The target is a bacterial NADPH-dependent FMN reductase-like domain-containing protein.

Target sequence: MIVGILGSGGNDSLCRLGLMVVAARVRASGAEFDLVDLKQEFRHLHEPADYASPPPGSQTERLRRRVARASGIVLATPVYHGSFSGLLKNALDHLQVGAFRHRAVGPVTAGGGPRTVNAAAEPLRGVVRALAGWATPTYVGLVADDFGPDGLRDDVHRRVIALVDELRFLGGLRDADSASGNSRLPQKRQC

Starting minibinder sequence: MLKKKNLTKEEKKKLDDLEFIKEQFGGKLTKRELAVTAQIASDFDTEKDWRKFIKELKKKFFK

In silico complex, binder last:
Amino acid sequence: MIVGILGSGGNDSLCRLGLMVVAARVRASGAEFDLVDLKQEFRHLHEPADYASPPPGSQTERLRRRVARASGIVLATPVYHGSFSGLLKNALDHLQVGAFRHRAVGPVTAGGGPRTVNAAAEPLRGVVRALAGWATPTYVGLVADDFGPDGLRDDVHRRVIALVDELRFLGGLRDADSASGNSRLPQKRQC
Amino acid sequence: MLKKKNLTKEEKKKLDDLEFIKEQFGGKLTKRELAVTAQIASDFDTEKDWRKFIKELKKKFFK
Repeated sequence: MIVGILGSGGNDSLCRLGLMVVAARVRASGAEFDLVDLKQEFRHLHEPADYASPPPGSQTERLRRRVARASGIVLATPVYHGSFSGLLKNALDHLQVGAFRHRAVGPVTAGGGPRTVNAAAEPLRGVVRALAGWATPTYVGLVADDFGPDGLRDDVHRRVIALVDELRFLGGLRDADSASGNSRLPQKRQC
Repeated sequence: MLKKKNLTKEEKKKLDDLEFIKEQFGGKLTKRELAVTAQIASDFDTEKDWRKFIKELKKKFFK
């Protein structure tokens, strides 16, 4: 299961288009894809009480469950003020410590120009690390000029393929580890 | 007989794919949305799997 979390408020945003390409590659590779469209599904502002004990069936509980089912996650966001969107940050604040443990997480960012489009990738990787996730080496930055009459230009499409391959590979390590029993994890190396 | 150029098997398939997309979305897709939706056909091994995904795409991304 790969989850795409869409942190954009626009209906025809470049982030949305990028996630359509990601979803196609995920499904074509034989994995399931789950779209979390935050504009449509997650408007609840984070409050400390929700963190500890979210009500059954709440937006918080549903988001946590969808993340927990995933072996790979795509965080899609416009670049706002050199960072990722407040809509995305709010949703991420509802996740618990370790929510990304043993999950691959990769950014898809969209901006007005090639010099700034990747600005949110590193801030997002900070959140991935704080939630104990495996950040993909590949990130995808999208600008309007990347989309032509034949869709996404070839070099950017290849980066989407690379991102999905990394999510699938790292997610496969999680599944293999679960099948072998976690008692063999090298906990001694942390000491 | 060099008239295959206008209606090659590949060109006919591309036109059929565009027609299917327009039918599914009622012609409401933007230029970029149409182009991306048509492009993703190349990601699938079979036409059946691609068309199944297009219906799923409509449900998830275009509510």

All structures and outcomes described here are computed predictions, unverified by measurement.

Trial 1 changes the binder's E to W at position 33 and A to S at position 35. E33 rests on target L17, and A35 grazes the target's G148–G151 loop. If these mutations were made, would binding suffer?

Result: Yes, predicted binding would suffer greatly. W33 adds target M20 and S35 hydrogen-bonds to the loop's backbone, but salt bridges to target D150 and R25 disappear. The local gains may come at the cost of the wider fit.

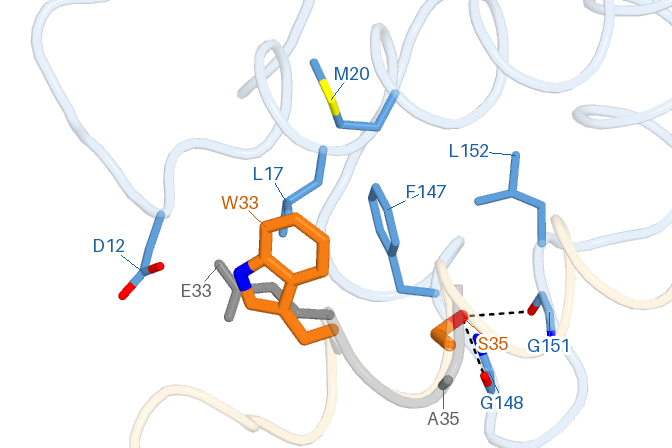
A to S at position 35 and E to W at position 33, old side chains gray and new orange, with target residues including L17, M20 and F147 in blue. The close-ups each come from a single predicted structure, whose polar contacts are dashed; some don't hold up in repeat predictions, and the text doesn't count them.

Trial 2 changes R to K at position 32, F to I at 44 and K to R at 60. R32 touches target L14, L17 and F147, F44 covers target A24, R27 and A28, and K60 hydrogen-bonds to target F33's backbone. Would dropping this variant mean missing a better binder?

Result: No, predicted binding declines sharply. The binder shifts, K32 keeps only F147, and I44 and R60 have no lasting contact, suggesting that several anchors loosen together.

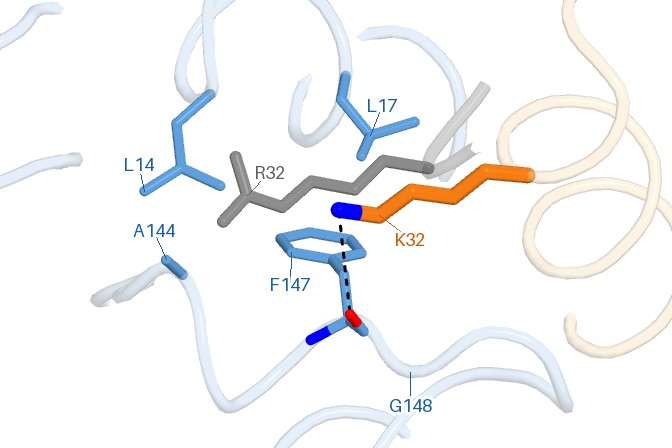
R to K at position 32, near target L14, L17 and F147.

Trial 3 changes E to K at position 33, V to L at 36 and D to Y at 43. E33 touches target L17, V36 meets target L17 and F147, and D43 forms a salt bridge with target R25 and a hydrogen bond with H157. How does binding change?

Result: Predicted binding erodes. K33 pairs with target D12, L36 adds target M20 and G151, and Y43 adds target V21 and A24. Losing the R25 salt bridge and binder K60's hydrogen bond may outweigh these gains.

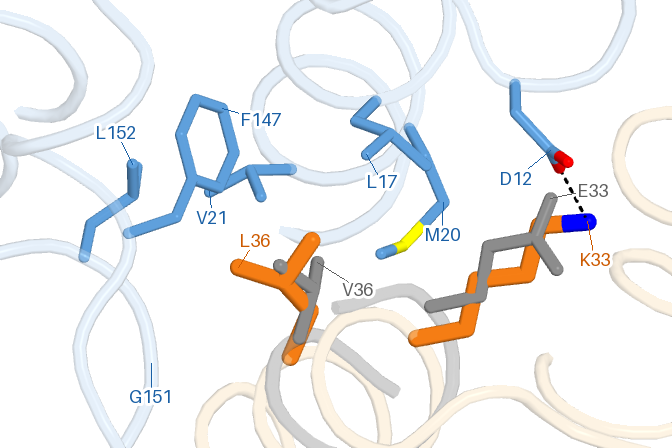
V to L at position 36 and E to K at position 33, near target D12, L17, M20 and F147.

Trial 4 changes Q to V at position 24, G to D at 27 and K to E at 52. Binder Q24 and G27 have no stable target contact, while K52 lies near target R27. Is this variant predicted to strengthen or weaken binding?

Result: It is predicted to strengthen it, and all three mutations carry forward into the best design so far. None of the new residues consistently touches the target. Relieving repulsion between the positive K52 and R27 is a plausible reason, though that mutation is not tested alone.

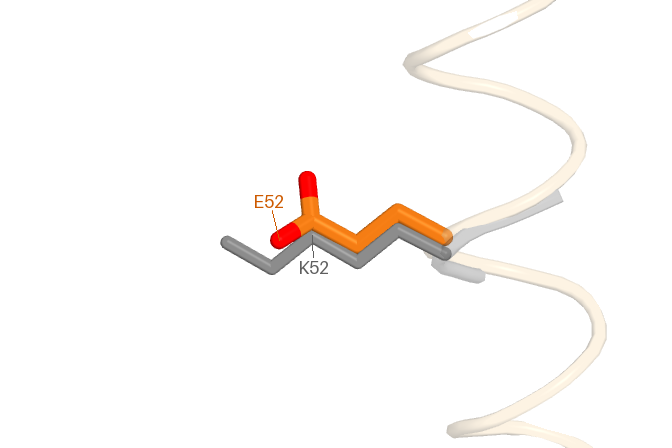
K to E at position 52, with no target residue close enough to draw.

Trial 5 changes A to L at position 35 and V to I at 36. In the best design so far, A35 skims the target's G148–G151 loop and V36 rests on target F147. Hypothetically, would binding be worse or better?

Result: Far worse, the model predicts. The binder docks differently, with I36 against target P137, E166 and F169, and L35 without a steady partner. Leucine may be too bulky to fit beside the loop.

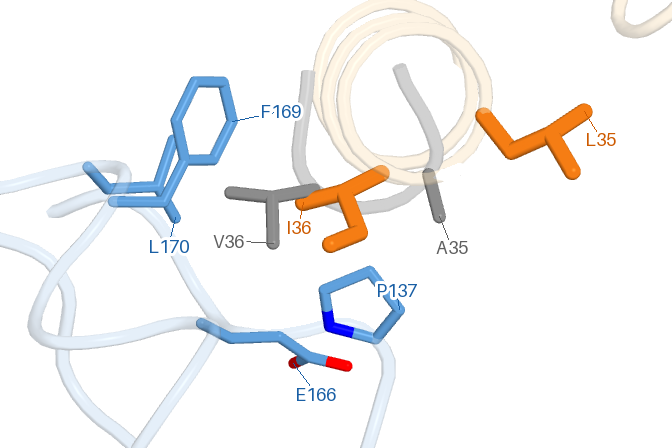
V to I at position 36 and A to L at position 35, with the old binder overlaid on the new pose near target P137, E166 and F169.

Trial 6 changes V to I at position 36 and D to F at 43. V36 touches target F147, and D43 makes polar bonds to target R25 and H157. With these mutations, would binding suffer?

Result: No, predicted binding would hold about steady, and neither mutation is kept. I36 adds target M20, V21 and G151, while F43 lies against target V21, A24, R25, H157 and I161. Nonpolar packing seems to offset the lost polar bonds. Tolerance of I36 here also points toward L35 as the problem in trial 5.

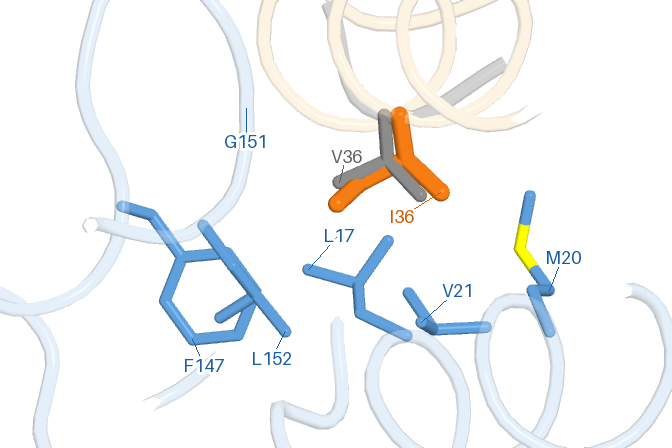
V to I at position 36, near target M20, V21, F147 and G151.

Trial 7 changes Q to F at position 39 and F to Y at 61. Q39 lies on target G151 and L152, hydrogen-bonding to the latter's backbone, and F61 nestles among target L19, M20, A23, F33 and L35. Would discarding this variant mean losing a better binder?

Result: No, predicted binding declines. F39 reaches target H157 but cannot make glutamine's hydrogen bond. Y61 bonds to target F33's backbone and touches D34 and L35, leaving L19, M20 and A23. Its hydroxyl may draw the ring off that nonpolar patch.

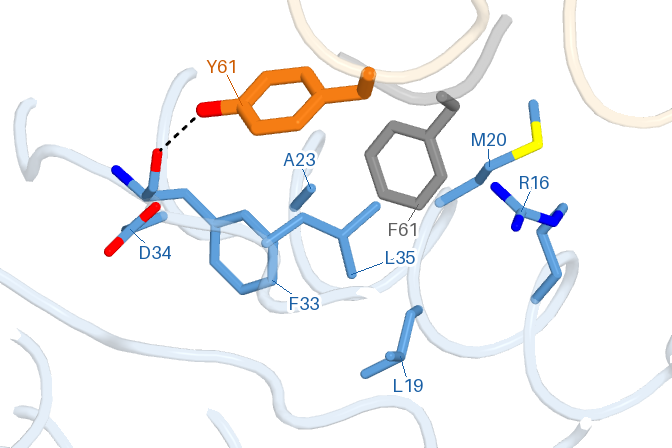
F to Y at position 61, near target M20, F33, D34 and L35.

Trial 8 changes I to V at position 40 and D to N at 43. I40 touches target A24, and D43 bonds to target R25 and H157. What happens to binding?

Result: Predicted binding erodes severely. The binder adopts another pose, with V40 on target W134 and L170 and N43 hydrogen-bonded to target R129. Trimming a nonpolar side chain while removing a charge may leave too little to hold the original site.

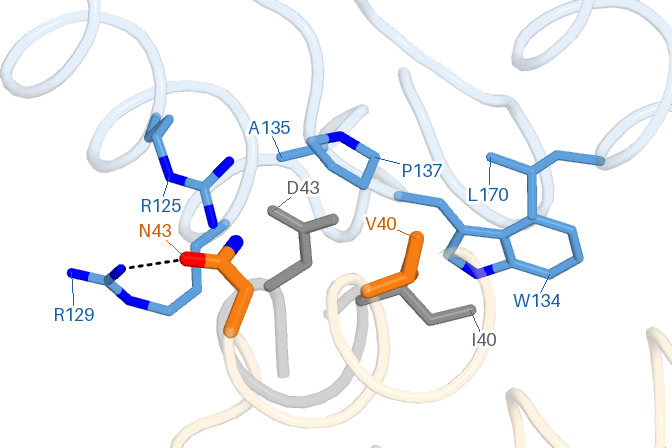
D to N at position 43 and I to V at position 40, with the old binder overlaid on the new pose near target R129, W134 and L170.

Trial 9 changes R to Y at position 32, A to V at 35 and F to Y at 62. R32 pairs with target D12 and touches L17 and F147, A35 brushes the target's G148–G151 loop, and F62 rests on target M20. Is binding predicted to strengthen or weaken?

Result: It is predicted to weaken greatly. Y32 lies on target F147 and G148, V35 meets target D150, and Y62 trades M20 for target R16. The lost salt bridge and reduced cover over M20 may both contribute.

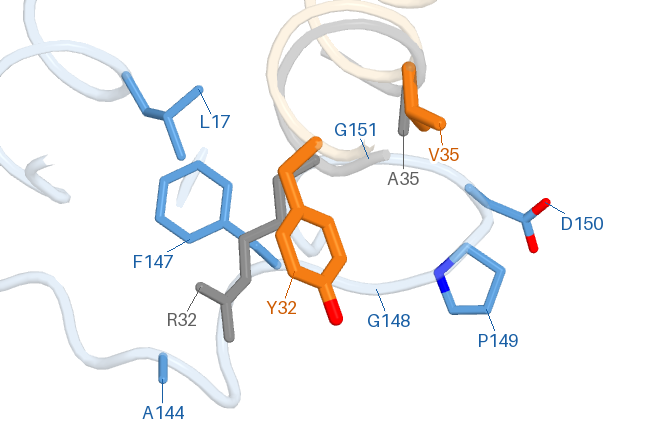
R to Y at position 32 and A to V at position 35, near target F147, G148 and D150.

Trial 10 changes D to L at position 43 and K to Q at 60. D43 bonds to target R25 and H157, and K60 to target F33's backbone. Hypothetically, would these mutations make binding worse or better?

Result: Better, by prediction, and both join the best design so far. L43 fits against target A24, R25, H157 and I161, while Q60 hydrogen-bonds to the backbones of target F33 and L35. Leucine probably suits the partly nonpolar surface, and glutamine's amide can both donate and accept hydrogen bonds. Their contributions cannot be separated.

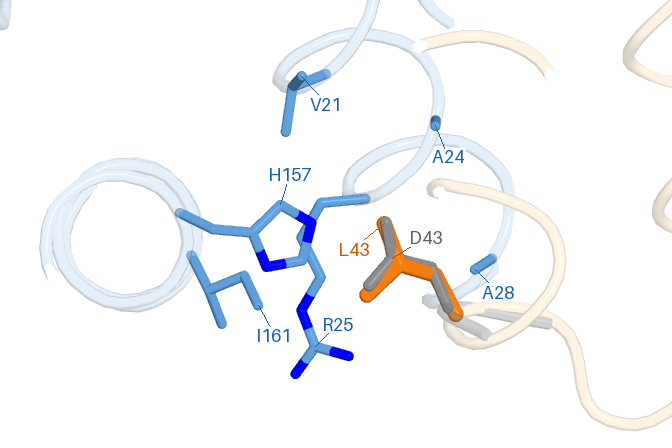
D to L at position 43, near target A24, R25, H157 and I161.

Trial 11 changes N to G at position 6, K to R at 14 and F to Y at 20. None of these binder residues steadily touches the target in the best design so far. If they were replaced, would binding suffer?

Result: No, it is expected to stay about level, and the mutations are not kept. R14 only grazes target P149 and D150, while G6 and Y20 remain without lasting contacts, so these positions seem peripheral.

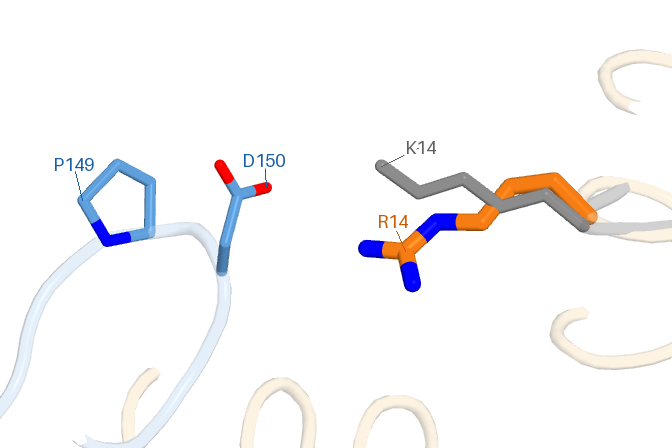
K to R at position 14, near target P149 and D150.

Trial 12 changes Q to S at position 39, E to R at 56 and L to Q at 57. Q39 bonds to target L152's backbone, E56 forms a salt bridge with target R27, and L57 covers target M20. Would leaving this variant out mean missing a better binder?

Result: No, predicted binding falls steeply. S39 and Q57 hardly reach the target, probably because serine is too short and glutamine too polar for M20. R56 pairs with target E32 but puts positive charge beside R27.

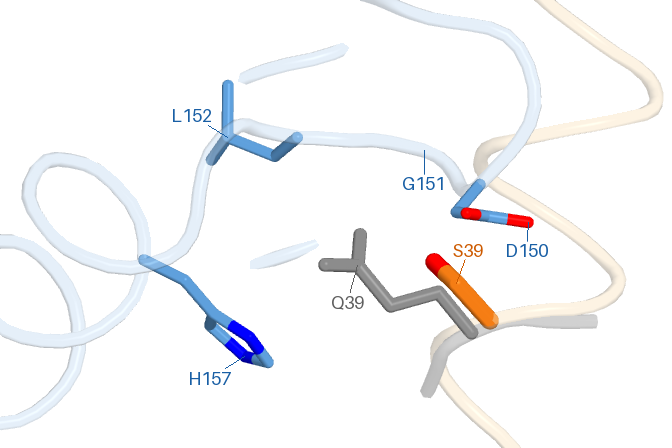
Q to S at position 39, near target G151, L152 and H157.

Trial 13 changes A to W at position 35 and L to Y at 43. A35 skims the target's G148–G151 loop, and L43 contacts target A24, R25, H157 and I161. Briefly, how does binding respond?

Result: Modelled binding erodes. W35 rests on target P149, while Y43 gains target V21 and a hydrogen bond to H157 but loses I161. Both rings may fit less well than the smaller residues they replace.

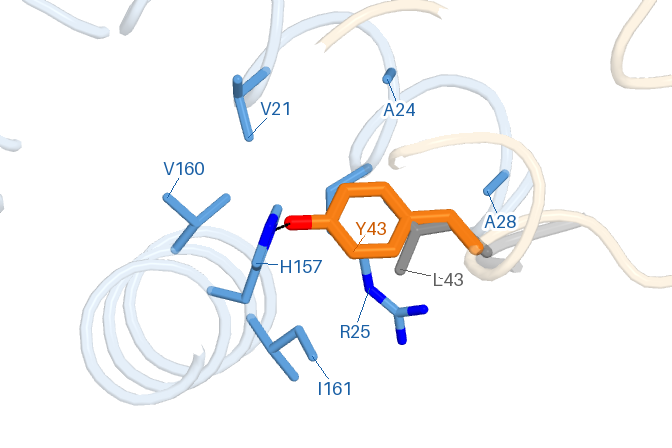
L to Y at position 43, near target V21, R25, H157 and I161.

Trial 14 changes L to I at position 43 and F to M at 44. L43 touches target A24, R25, H157 and I161, and F44 covers target A24, R27 and A28. Is this variant predicted to bind more strongly or more weakly?

Result: It is predicted to bind more weakly. I43 keeps only H157, and M44 loses A28. Isoleucine branches closer to the backbone than leucine, so shape appears to matter alongside hydrophobicity.

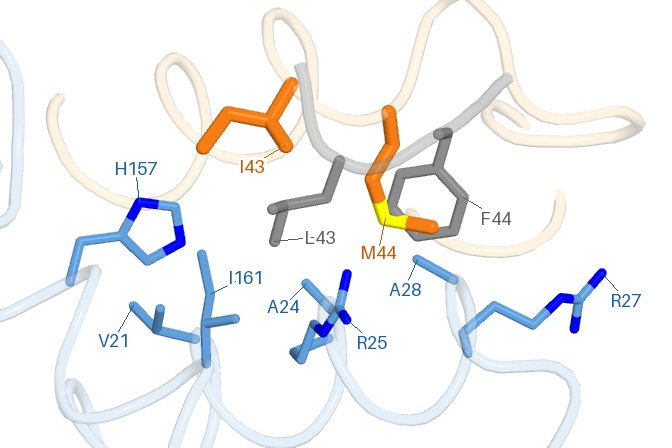
L to I at position 43 and F to M at position 44, near target A24, R27, A28 and H157.

Trial 15 changes E to R at position 56 and F to G at 61. E56 pairs with target R27, and F61 sits among target R16, L19, M20, A23, F33 and L35. Hypothetically, would binding get worse or better?

Result: Worse, according to the prediction. R56 again pairs with target E32 while facing R27's like charge, and G61 merely brushes R16. Repulsion and the missing ring are both likely costs.

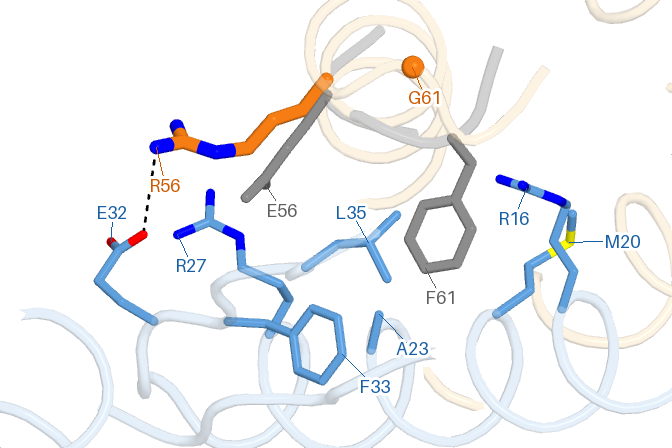
F to G at position 61 and E to R at position 56, near target R16, M20, R27 and E32.

Trial 16 changes Q to E at position 39 and F to I at 61. Q39 lies against target G151, L152 and H157, and F61 fills the patch around target M20 and F33. If these mutations were made, would binding suffer?

Result: Yes, predicted binding would suffer badly. E39 keeps the hydrogen bond to L152's backbone but packs only against G151. I61 touches target R16 and M20 and gains a backbone hydrogen bond to target Q40, leaving most of the patch. Thinner packing probably hurts, though the contacts do not explain why the drop exceeds trial 15's.

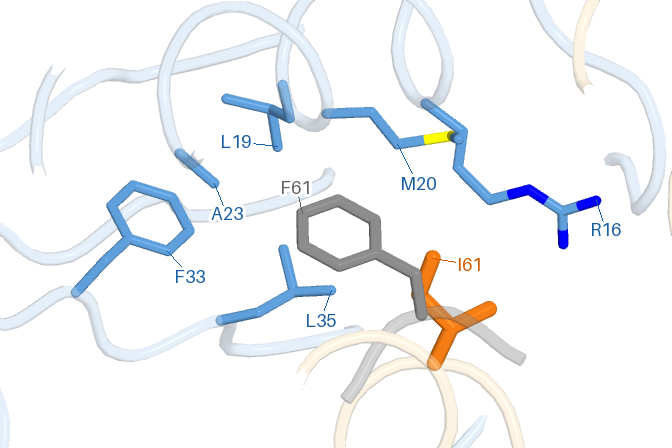
F to I at position 61, near target R16, M20, F33 and L35.

The best design overall comes from trial 10 and is predicted to bind far better than the start. It carries Q to V at position 24, G to D at 27, D to L at 43, K to E at 52 and K to Q at 60.

Final sequence: MLKKKNLTKEEKKKLDDLEFIKEVFGDKLTKRELAVTAQIASLFDTEKDWREFIKELKKQFFK

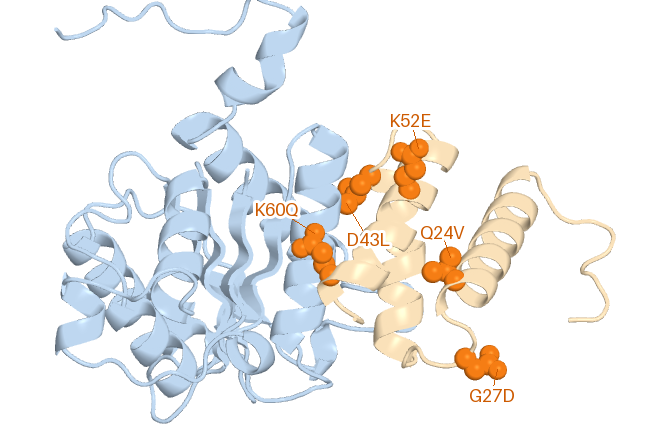
The final complex, with the target pale blue, the binder pale orange and side chains that differ from the start as orange spheres.

What does this target want from a binder?

The predictions favor nonpolar cover over the target helix spanning L17 to A28, supplied by V36, I40 and L43 on the binder's second helix, F53, L57 and F61 on its third, and F44 and F62 in loops. Leucine appears to suit position 43, with phenylalanine tolerated, and position 61 favors phenylalanine. Around this core, they favor binder R32 against target L17 and F147, glutamines at 39 and 60 to hydrogen-bond with the target's backbone, and glutamate at 56 to pair with target R27.

They disfavor positive charge at binder positions 52 and 56, anything larger than alanine at 35, tyrosine or isoleucine at 43, and replacing Q39 or F61. Because every trial combines mutations, each of these preferences remains an inference.